Target: Glyoxalase-like domain-containing protein, from Actinomycetes: MSAARFKDLCLDAADHQALADWWCAALGYVRHEGEAPGDPSGPVPIVDPAGRGPMIWLNPVPEPKTVKNRLHFDVDGDTGALLAAGATLVRARGGDISWDVLADPEGNEFCCFAPEDD

Starting antibody Fv, with heavy chain (HC) and light chain (LC) each numbered sequentially: VH: EVQLVESGGGLVQPGGSLRLSCAASGFTFSSFNMNWVRQAPGKGLEWVSYISMLGGVIYYADSVKGRFTISRDNAKNSLYLQMNSLRAEDTAVYYCAREYTLLFLLPDEDNNAYWGQGTLVTVSS VL: DIVMTQSPLSLPVTPGEPASISCRSSQSYDPEILKALLDWYLQKPGQSPQLLIYLGSERASGVPDRFSGSGSGTDFTLKISRVEAEDVGVYYCMQALNVMTFGQGTRLEIK

Predicted complex (target, then binder):
């Protein structure tokens, strides 16, 4: 009997509307509309339409990111496509890592793992 | 139509400062990573600085790090380069360059790289 | 640091003849991604650079089909099947793995 259960992720963003759209394009997520349309200046929920990944809330904050995040996403994906979509390469795979480290348009680091062949 | 118009170049003494601007129009500026690229007279292209579409990632060439500051104002569709402690080797035409993107793969969307006409910076005594 | 090495640096060509420009990336990385990040630019005299080829092999809008790009691993080639007078200028390969990295340029001139 734990005191809490994992619910959702929240990602703080300076331009939360634009970052929400970016992650929707990157992950194949869609905006999740509640019972009534929310205030466009308030948090924006995005969801996996397949129901497999967690809901992510894009939360507006005034401050920019300044230091390396201590929590980041891991994705299975195509690094080339993510770079072409506007992600930035922070560290290429090789040496002691087998994944790429990318940043989203606001500089949030995430790891990209090549999908396994089917 | 896509336009990128650089301005702010001119003649300046070594140690001086200039601020370059790039006015963007004809596309959604906030959907594109942006770069400054320079070309010294008779020389090749040299990358100077990069800023991601939402401003969260910034890189500089080693030759300008600590002296130049890139910024963008997406509400004003503008890219800037503040250049301080200028040196003779900074003499070049400075281009504002829009990166190629696949973010919006709609039939009529122009996703290609696009460069402005450039603005000349001359650093000379 | 990534270095993009072009050859030749000077390319005099007789009109109507083919031309070939090589570009090599110093980056050791996934060859599909390296190709997907490889562009070719042409800078005609007195003009800004213009995109010719992106994704290693795709022609940009309005580029004649006499231009083609190919590549494997870290080695990339731009070919012009039949050079015309309007093709004069400096050709640059560029790879944007971290940041834009340009080759030294190849000056194509008509003999």
């Amino acid at each position: 009997m734990s005191a809490a259960r994992f619910k959702d992720l929240c990602l703080d963003a300076a331009d939360h509307q634009a970052l929400a759209d970016w992650w929707c394009a990157a992950l194949g997520y869609v905006r999740h509309e509640g019972e009534a349309p929310g205030d466009p200046s308030g948090p924006v929920p995005i969801v996996d339409p397949a129901g497999r990944g967690p809901m992510i809330w894009l939360n507006p904050v005034p401050e920019p990111k300044t230091v390396k995040n201590r929590l980041h996403f891991d994705v299975d994906g195509d690094t080339g496509a993510l770079l072409a979509a506007g992600a930035t390469l922070v560290r290429a795979r090789g040496g002691d890592i087998s994944w790429d480290v990318l940043a989203d348009p606001e500089g949030n680091e995430f790891c990209c793992f090549a999908p396994e062949d089917d | 139509e896509v336009q990128l118009v650089e301005s702010g170049g001119g003649l300046v003494q070594p140690g001086g400062s200039l601020r370059l601007s790039c006015a963007a129009s004809g596309f959604t500026f906030s959907s594109f990573n942006m770069n400054w690229v320079r070309q010294a007279p008779g020389k090749g292209l040299e990358w100077v600085s990069y800023i991601s579409m939402l401003g969260g990632v910034i890189y500089y060439a080693d030759s300008v790090k600590g002296r130049f500051t890139i910024s963008r104002d997406n509400a004003k569709n503008s890219l800037y380069l503040q250049m301080n402690s200028l040196r003779a080797e900074d003499t070049a035409v400075y281009y504002c360059a829009r990166e190629y993107t696949l973010l919006f793969l709609l039939p009529d969307e122009d996703n290609n790289a696009y460069w402005g006409q450039g603005t000349l910076v001359t650093v000379s005594s | 640091d990534i270095v993009m090495t072009q050859s030749p640096l000077s390319l005099p060509v007789t009109p109507g003849e083919p031309a070939s420009i090589s570009c090599r990336s110093s980056q050791s990385y996934d060859p599909e991604i390296l190709k997907a990040l490889l562009d070719w630019y042409l800078q005609k005299p007195g003009q800004s650079p213009q995109l010719l080829i992106y994704l290693g092999s795709e022609r940009a809008s309005g580029v004649p089909d006499r231009f083609s790009g190919s590549g494997s691993g870290t080695d990339f080639t731009l070919k012009i099947s039949r050079v015309e007078a309007e093709d004069v200028g400096v050709y640059y390969c560029m790879q944007a793995l971290n940041v834009m990295t340009f080759g030294q340029g190849t000056r194509l001139e008509i003999k």

The structures and effects below were computed by a structure prediction model and judged on the modelled interface; no experiment has confirmed any of them.

The first mutant combined HC N33H/G55W with LC Y29V. In the current lead, the side chain of HC N33 H-bonded to the backbone of the target's G86, HC G55 only grazed P105, and LC Y29 packed against A92 and R93 while H-bonding to D100. The mutant was predicted to bind far more weakly, so the starting design stayed the lead. The model found no placement it could trust, leaving no new contacts to read. Valine has no hydroxyl to H-bond to D100, which may be part of the loss, but the three mutations cannot be separated.

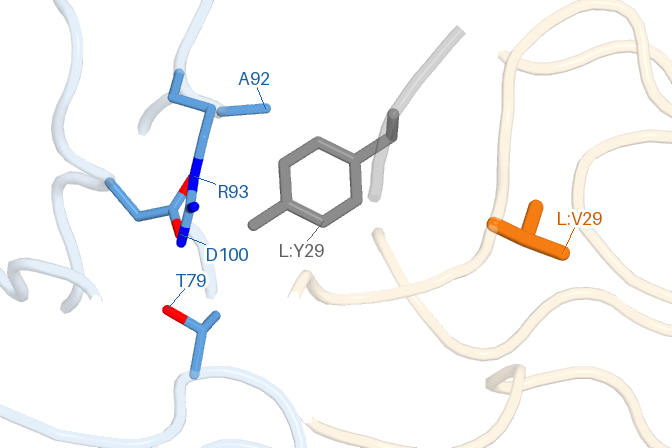
LC Y29V laid onto the earlier design's pose, with the old side chain gray, the new one orange and the target's T79, A92, R93 and D100 blue. Each close-up shows one of several predicted models, with close polar atoms joined by dashes; the description keeps to bonds found in a majority of the models.

Next came HC Y59F/L102P. HC Y59 had packed on the target's T88 and H-bonded through its side chain to the backbone of L89; HC L102 had packed on A84 and shared a backbone-backbone H-bond with it. The modelled interface deteriorated, and the lead was unchanged. F59 and P102 kept their packing but lost those H-bonds. The H-bonds from HC N33 to G86 and HC Y50 to T88 disappeared too, while HC F104 gained packing on W22. A likely reason is that phenylalanine lacks tyrosine's hydroxyl and proline lacks a backbone N–H.

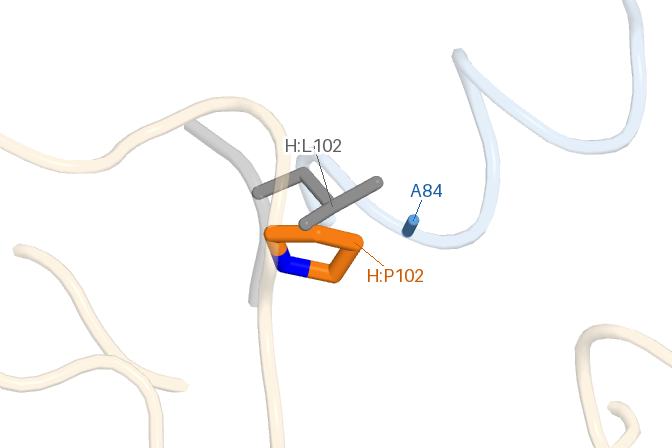
HC L102P beside the target's A84.

A further mutant carried HC M53A and LC Q27D/Y29N. HC M53 had packed across the target's W22, G86 and P105, and LC Y29 held its place against A92, R93 and D100; LC Q27 had no steady contact. The mutant was predicted to bind more weakly and was not carried forward. A53 merely brushed P105, N29 made only slight contact with A92 and R93, and D27 remained uninvolved. The smaller side chains at 53 and 29 probably covered too little of the target.

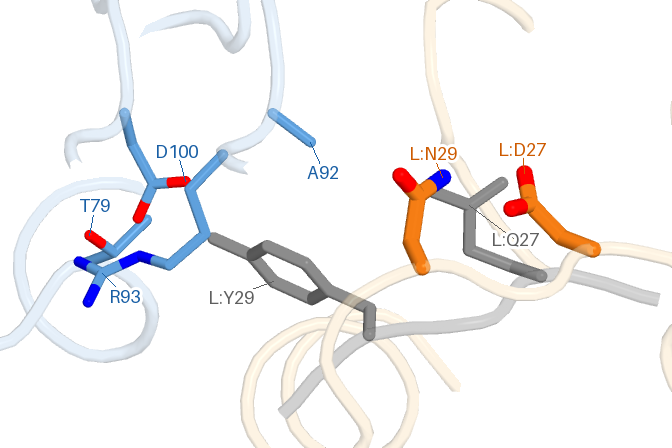
LC Y29N and Q27D near the target's T79, A92, R93 and D100.

HC N33T was then joined to LC Y29S/N98D. The lead had the HC N33 H-bond to the target's G86, the LC Y29 contacts with A92, R93 and D100, and a light touch from LC N98 on L89 and V90. Binding was predicted to be much weaker, and the lead held. T33 packed on G86 without the H-bond, S29 just reached A92, and D98 still only skimmed L89. Serine is probably too small to stand in for tyrosine, though the contacts cannot apportion the loss among the three mutations.

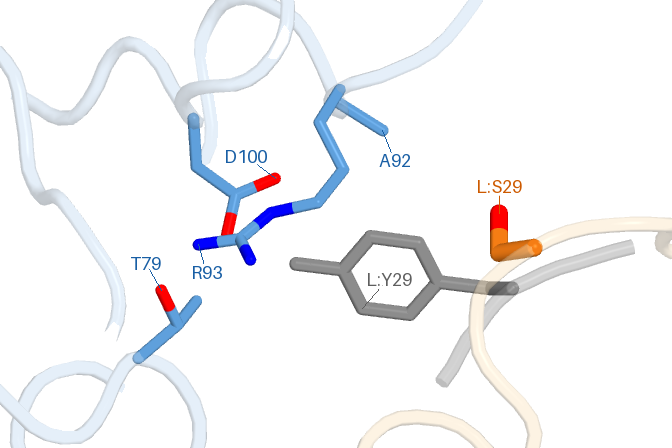
LC Y29S near the target's T79, A92, R93 and D100.

HC V57I/Y59L came with LC Y29F. HC V57 and Y59 had both packed on the target's T88, with Y59 also H-bonding to the backbone of L89, while LC Y29 packed on A92 and R93 and H-bonded to D100. The modelled interface deteriorated badly, and the lead stayed put. No reliable pose emerged. Leucine and phenylalanine both lack the tyrosine hydroxyl, so the loss of two H-bonds is a reasonable suspicion, not a demonstrated cause.

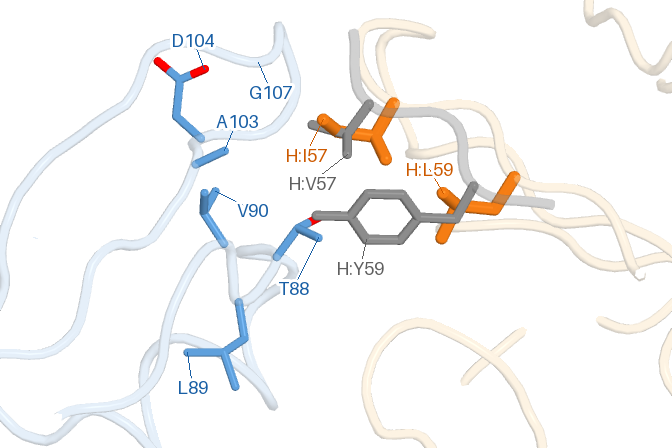
HC V57I and Y59L near the target's T88, L89, V90, A103, D104 and G107.

The following mutant was HC L54F/G56K. HC L54 had packed on the target's A18, L19, P105 and E106, and HC G56 had made a backbone-backbone H-bond with P105. This pair was predicted to bind far more weakly, leaving the lead in place. Again the model could not settle the complex with confidence. Lysine adds a long, charged side chain where glycine had none, which may have crowded this close contact.

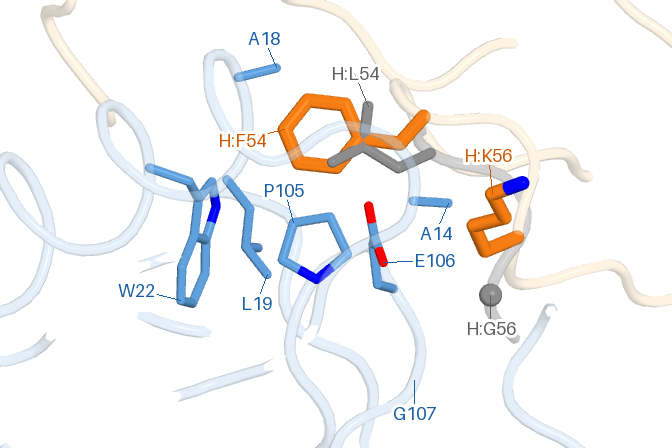
HC L54F and G56K near the target's A14, A18, L19, W22, P105, E106 and G107.

HC L54F appeared again, now with HC L102P. The starting contacts were L54 on the target's A18, L19, P105 and E106, and L102 on A84 through packing and a backbone-backbone H-bond. The mutant was predicted to bind more weakly, and the lead did not change. F54 kept all four of its neighbors, whereas P102 kept the packing on A84 but not the H-bond. HC F104 gained W22, HC M53 lost it, and the HC N33 H-bond to G86 went missing. Proline's missing N–H may again have mattered, but F54 is not cleared by this test.

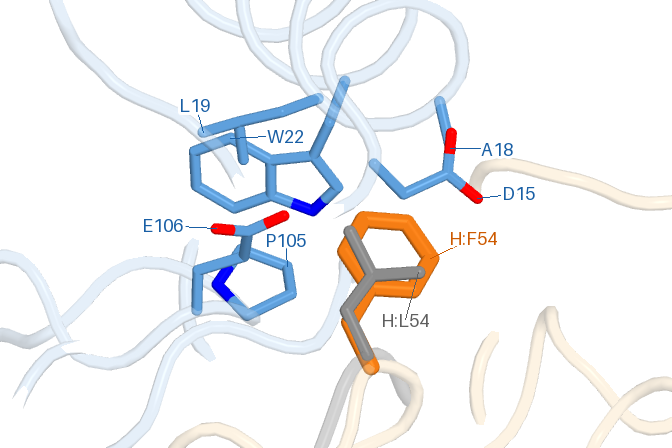
HC L54F near the target's D15, A18, L19, W22, P105 and E106.

HC M53R/G56M/V57E altered three residues in one loop. M53 had packed on the target's W22, G86 and P105, G56 had H-bonded backbone to backbone with P105, and V57 had packed on T88. The modelled interface deteriorated severely, so the lead survived. No dependable pose was produced. Arginine and glutamate place charge where uncharged side chains had packed, a plausible but unisolated source of trouble.

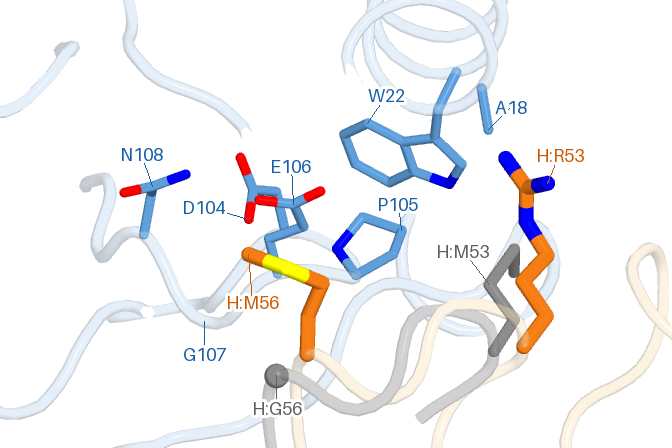
HC M53R and G56M laid onto the earlier design's pose, near the target's A18, W22, D104, P105, E106, G107 and N108.

HC S52T/E99Q/L103S followed. S52 had packed on the target's P105 and H-bonded to its backbone, L103 had packed on W22, A25 and A85, and E99 had touched nothing steadily. This mutant was predicted to bind more tightly and became the current lead. T52 preserved both contacts with P105, while Q99 and S103 had no steady contact. HC L105 now packed on A25 and LC N98 on L89, although HC M53 lost G86. L105 may have made up for some of the packing given up by L103; which mutation helped is unknown.

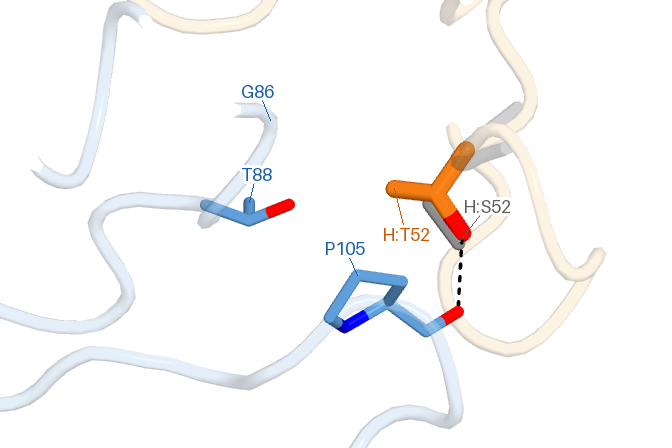
HC S52T near the target's G86, T88 and P105.

On that new lead, HC V57K/T101M/L102W was modelled. V57 packed on the target's T88, the T101 side chain H-bonded to the backbone of A84, and L102 packed on A84. The interface was predicted to be weaker, and the mutations were dropped. K57 packed on T88 and G107, M101 on A85, and W102 on A81 and A84 with a backbone-backbone H-bond to A84. Yet the side-chain H-bonds from T101 to A84, HC N33 to G86 and HC Y50 to T88 were lost, as was HC T52's packing on P105. The added packing apparently did not repay the lost polar contacts.

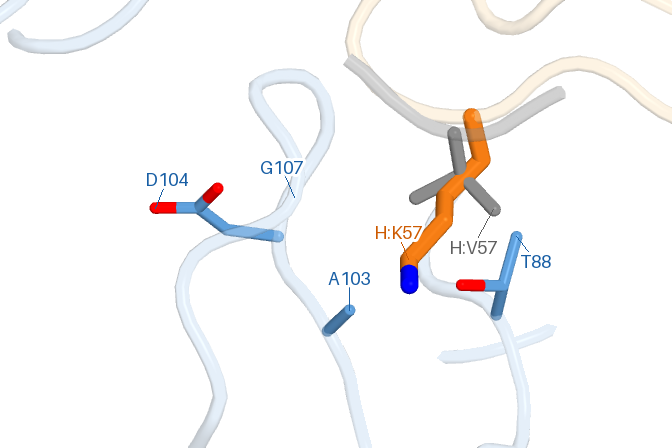
HC V57K near the target's T88, A103, D104 and G107.

HC T101G/E109P changed the same long loop. T101 still H-bonded through its side chain to the backbone of the target's A84, and E109 had no steady contact. The modelled interface improved, making this mutant the current lead. G101 H-bonded to A84 backbone to backbone, HC Y100 packed on A84, and HC L102 reached D21 and W22; P109 stayed out of contact. Glycine's flexibility may have helped the loop settle, but a contribution from P109 cannot be excluded.

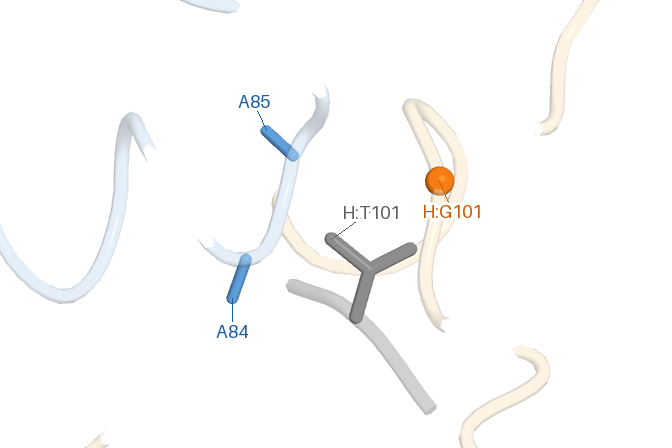
HC T101G near the target's A84 and A85, with the old binder laid onto the new pose.

HC Y50N/T52Y was paired with LC Y29N. In the lead, Y50 H-bonded to the target's T88, T52 packed on P105 and H-bonded to its backbone, and LC Y29 packed on L89 and A92 and H-bonded to D100. Predicted binding weakened greatly, and the lead was retained. N50 found no steady partner, Y52 shifted to G86 and T88, and N29 only brushed L89 and A92. HC N33 lost G86, and HC G56 lost its H-bond with P105. Tyrosine's bulk at 52 may have disturbed the loop.

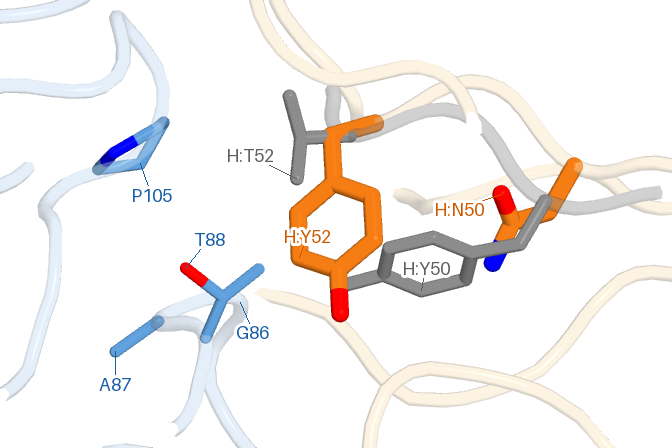
HC T52Y and Y50N near the target's G86, A87, T88 and P105.

Another mutant joined HC Y50M/G55I to LC L97V. Y50 had its H-bond to the target's T88, G55 barely met P105, and LC L97 packed on L89. The modelled interface deteriorated sharply; the lead remained. M50 had no steady contact, I55 packed on E106, and V97 touched L89 only lightly. LC A36 gained packing on G80, but HC N33 lost G86 and HC T52 lost its H-bond to P105. Methionine has no hydroxyl to replace Y50's H-bond, a likely contributor.

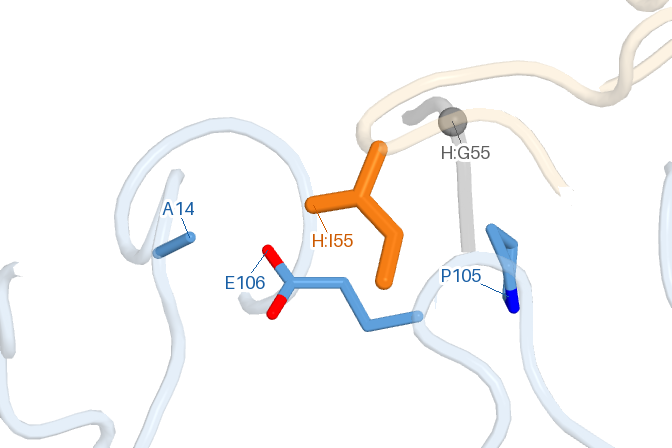
HC G55I near the target's A14, P105 and E106.

LC A36L was modelled alone. A36 had made only slight contact with the target's G80. The mutant was predicted to bind more tightly and became the lead. L36 now packed on G80, and with no other mutation present, the predicted gain belongs to this change. The larger apolar side chain probably covers more of the target's surface.

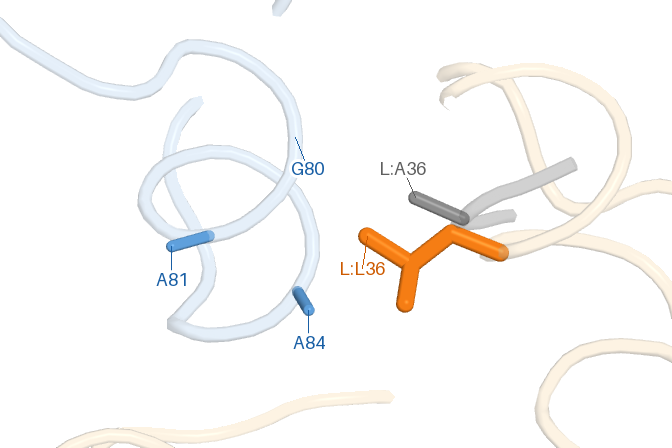
LC A36L near the target's G80, A81 and A84.

The last lead was the best overall, carrying HC S52T/E99Q/T101G/L103S/E109P and LC A36L, and was predicted to bind far more tightly than the start: VH: EVQLVESGGGLVQPGGSLRLSCAASGFTFSSFNMNWVRQAPGKGLEWVSYITMLGGVIYYADSVKGRFTISRDNAKNSLYLQMNSLRAEDTAVYYCARQYGLSFLLPDPDNNAYWGQGTLVTVSS VL: DIVMTQSPLSLPVTPGEPASISCRSSQSYDPEILKLLLDWYLQKPGQSPQLLIYLGSERASGVPDRFSGSGSGTDFTLKISRVEAEDVGVYYCMQALNVMTFGQGTRLEIK

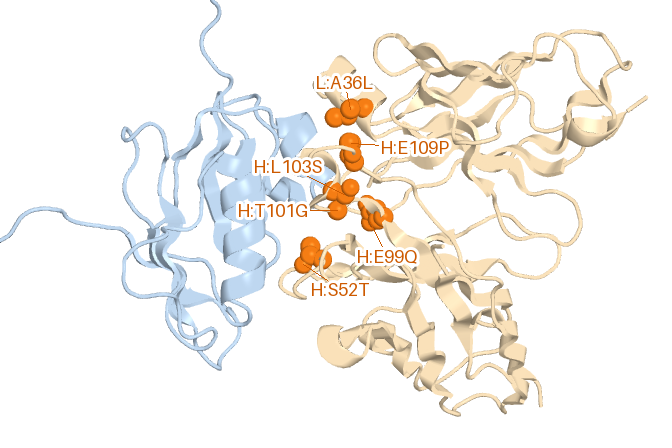
The whole final complex, with the target pale blue, the binder pale orange and the side chains that differ from the start shown as orange spheres.

For this target, the predictions favor an HC surface that combines apolar packing with well-placed H-bonds. HC M53 and L54 cover the target's W22, G86, P105, A18, L19 and E106; alanine or arginine at 53 came with losses, while phenylalanine at 54 kept its contacts in one mutant but never appeared in an improved one. Small residues suit HC 55 and 56, where every larger side chain tried accompanied a large loss. At HC 52, threonine is favored over tyrosine, and at HC 57 valine remains the safest choice. HC N33 and Y50 are best kept for their H-bonds to G86 and T88, and Y59 for its packing on T88.

In the long HC loop, glycine at 101 and leucine at 102 fit the best prediction, with Y100, F104 and L105 packing around the target's A25, A81, A84 and A85, and N111 H-bonding to the backbone of A84. Proline at 102 is best avoided. On LC, tyrosine at 29 is favored for its contacts with L89, A92 and D100, and leucine at 97 for packing on L89. Leucine at 36 is the one clearly isolated gain. Most of the other lessons come from combined mutations, so they are cautions, not verdicts on single residues.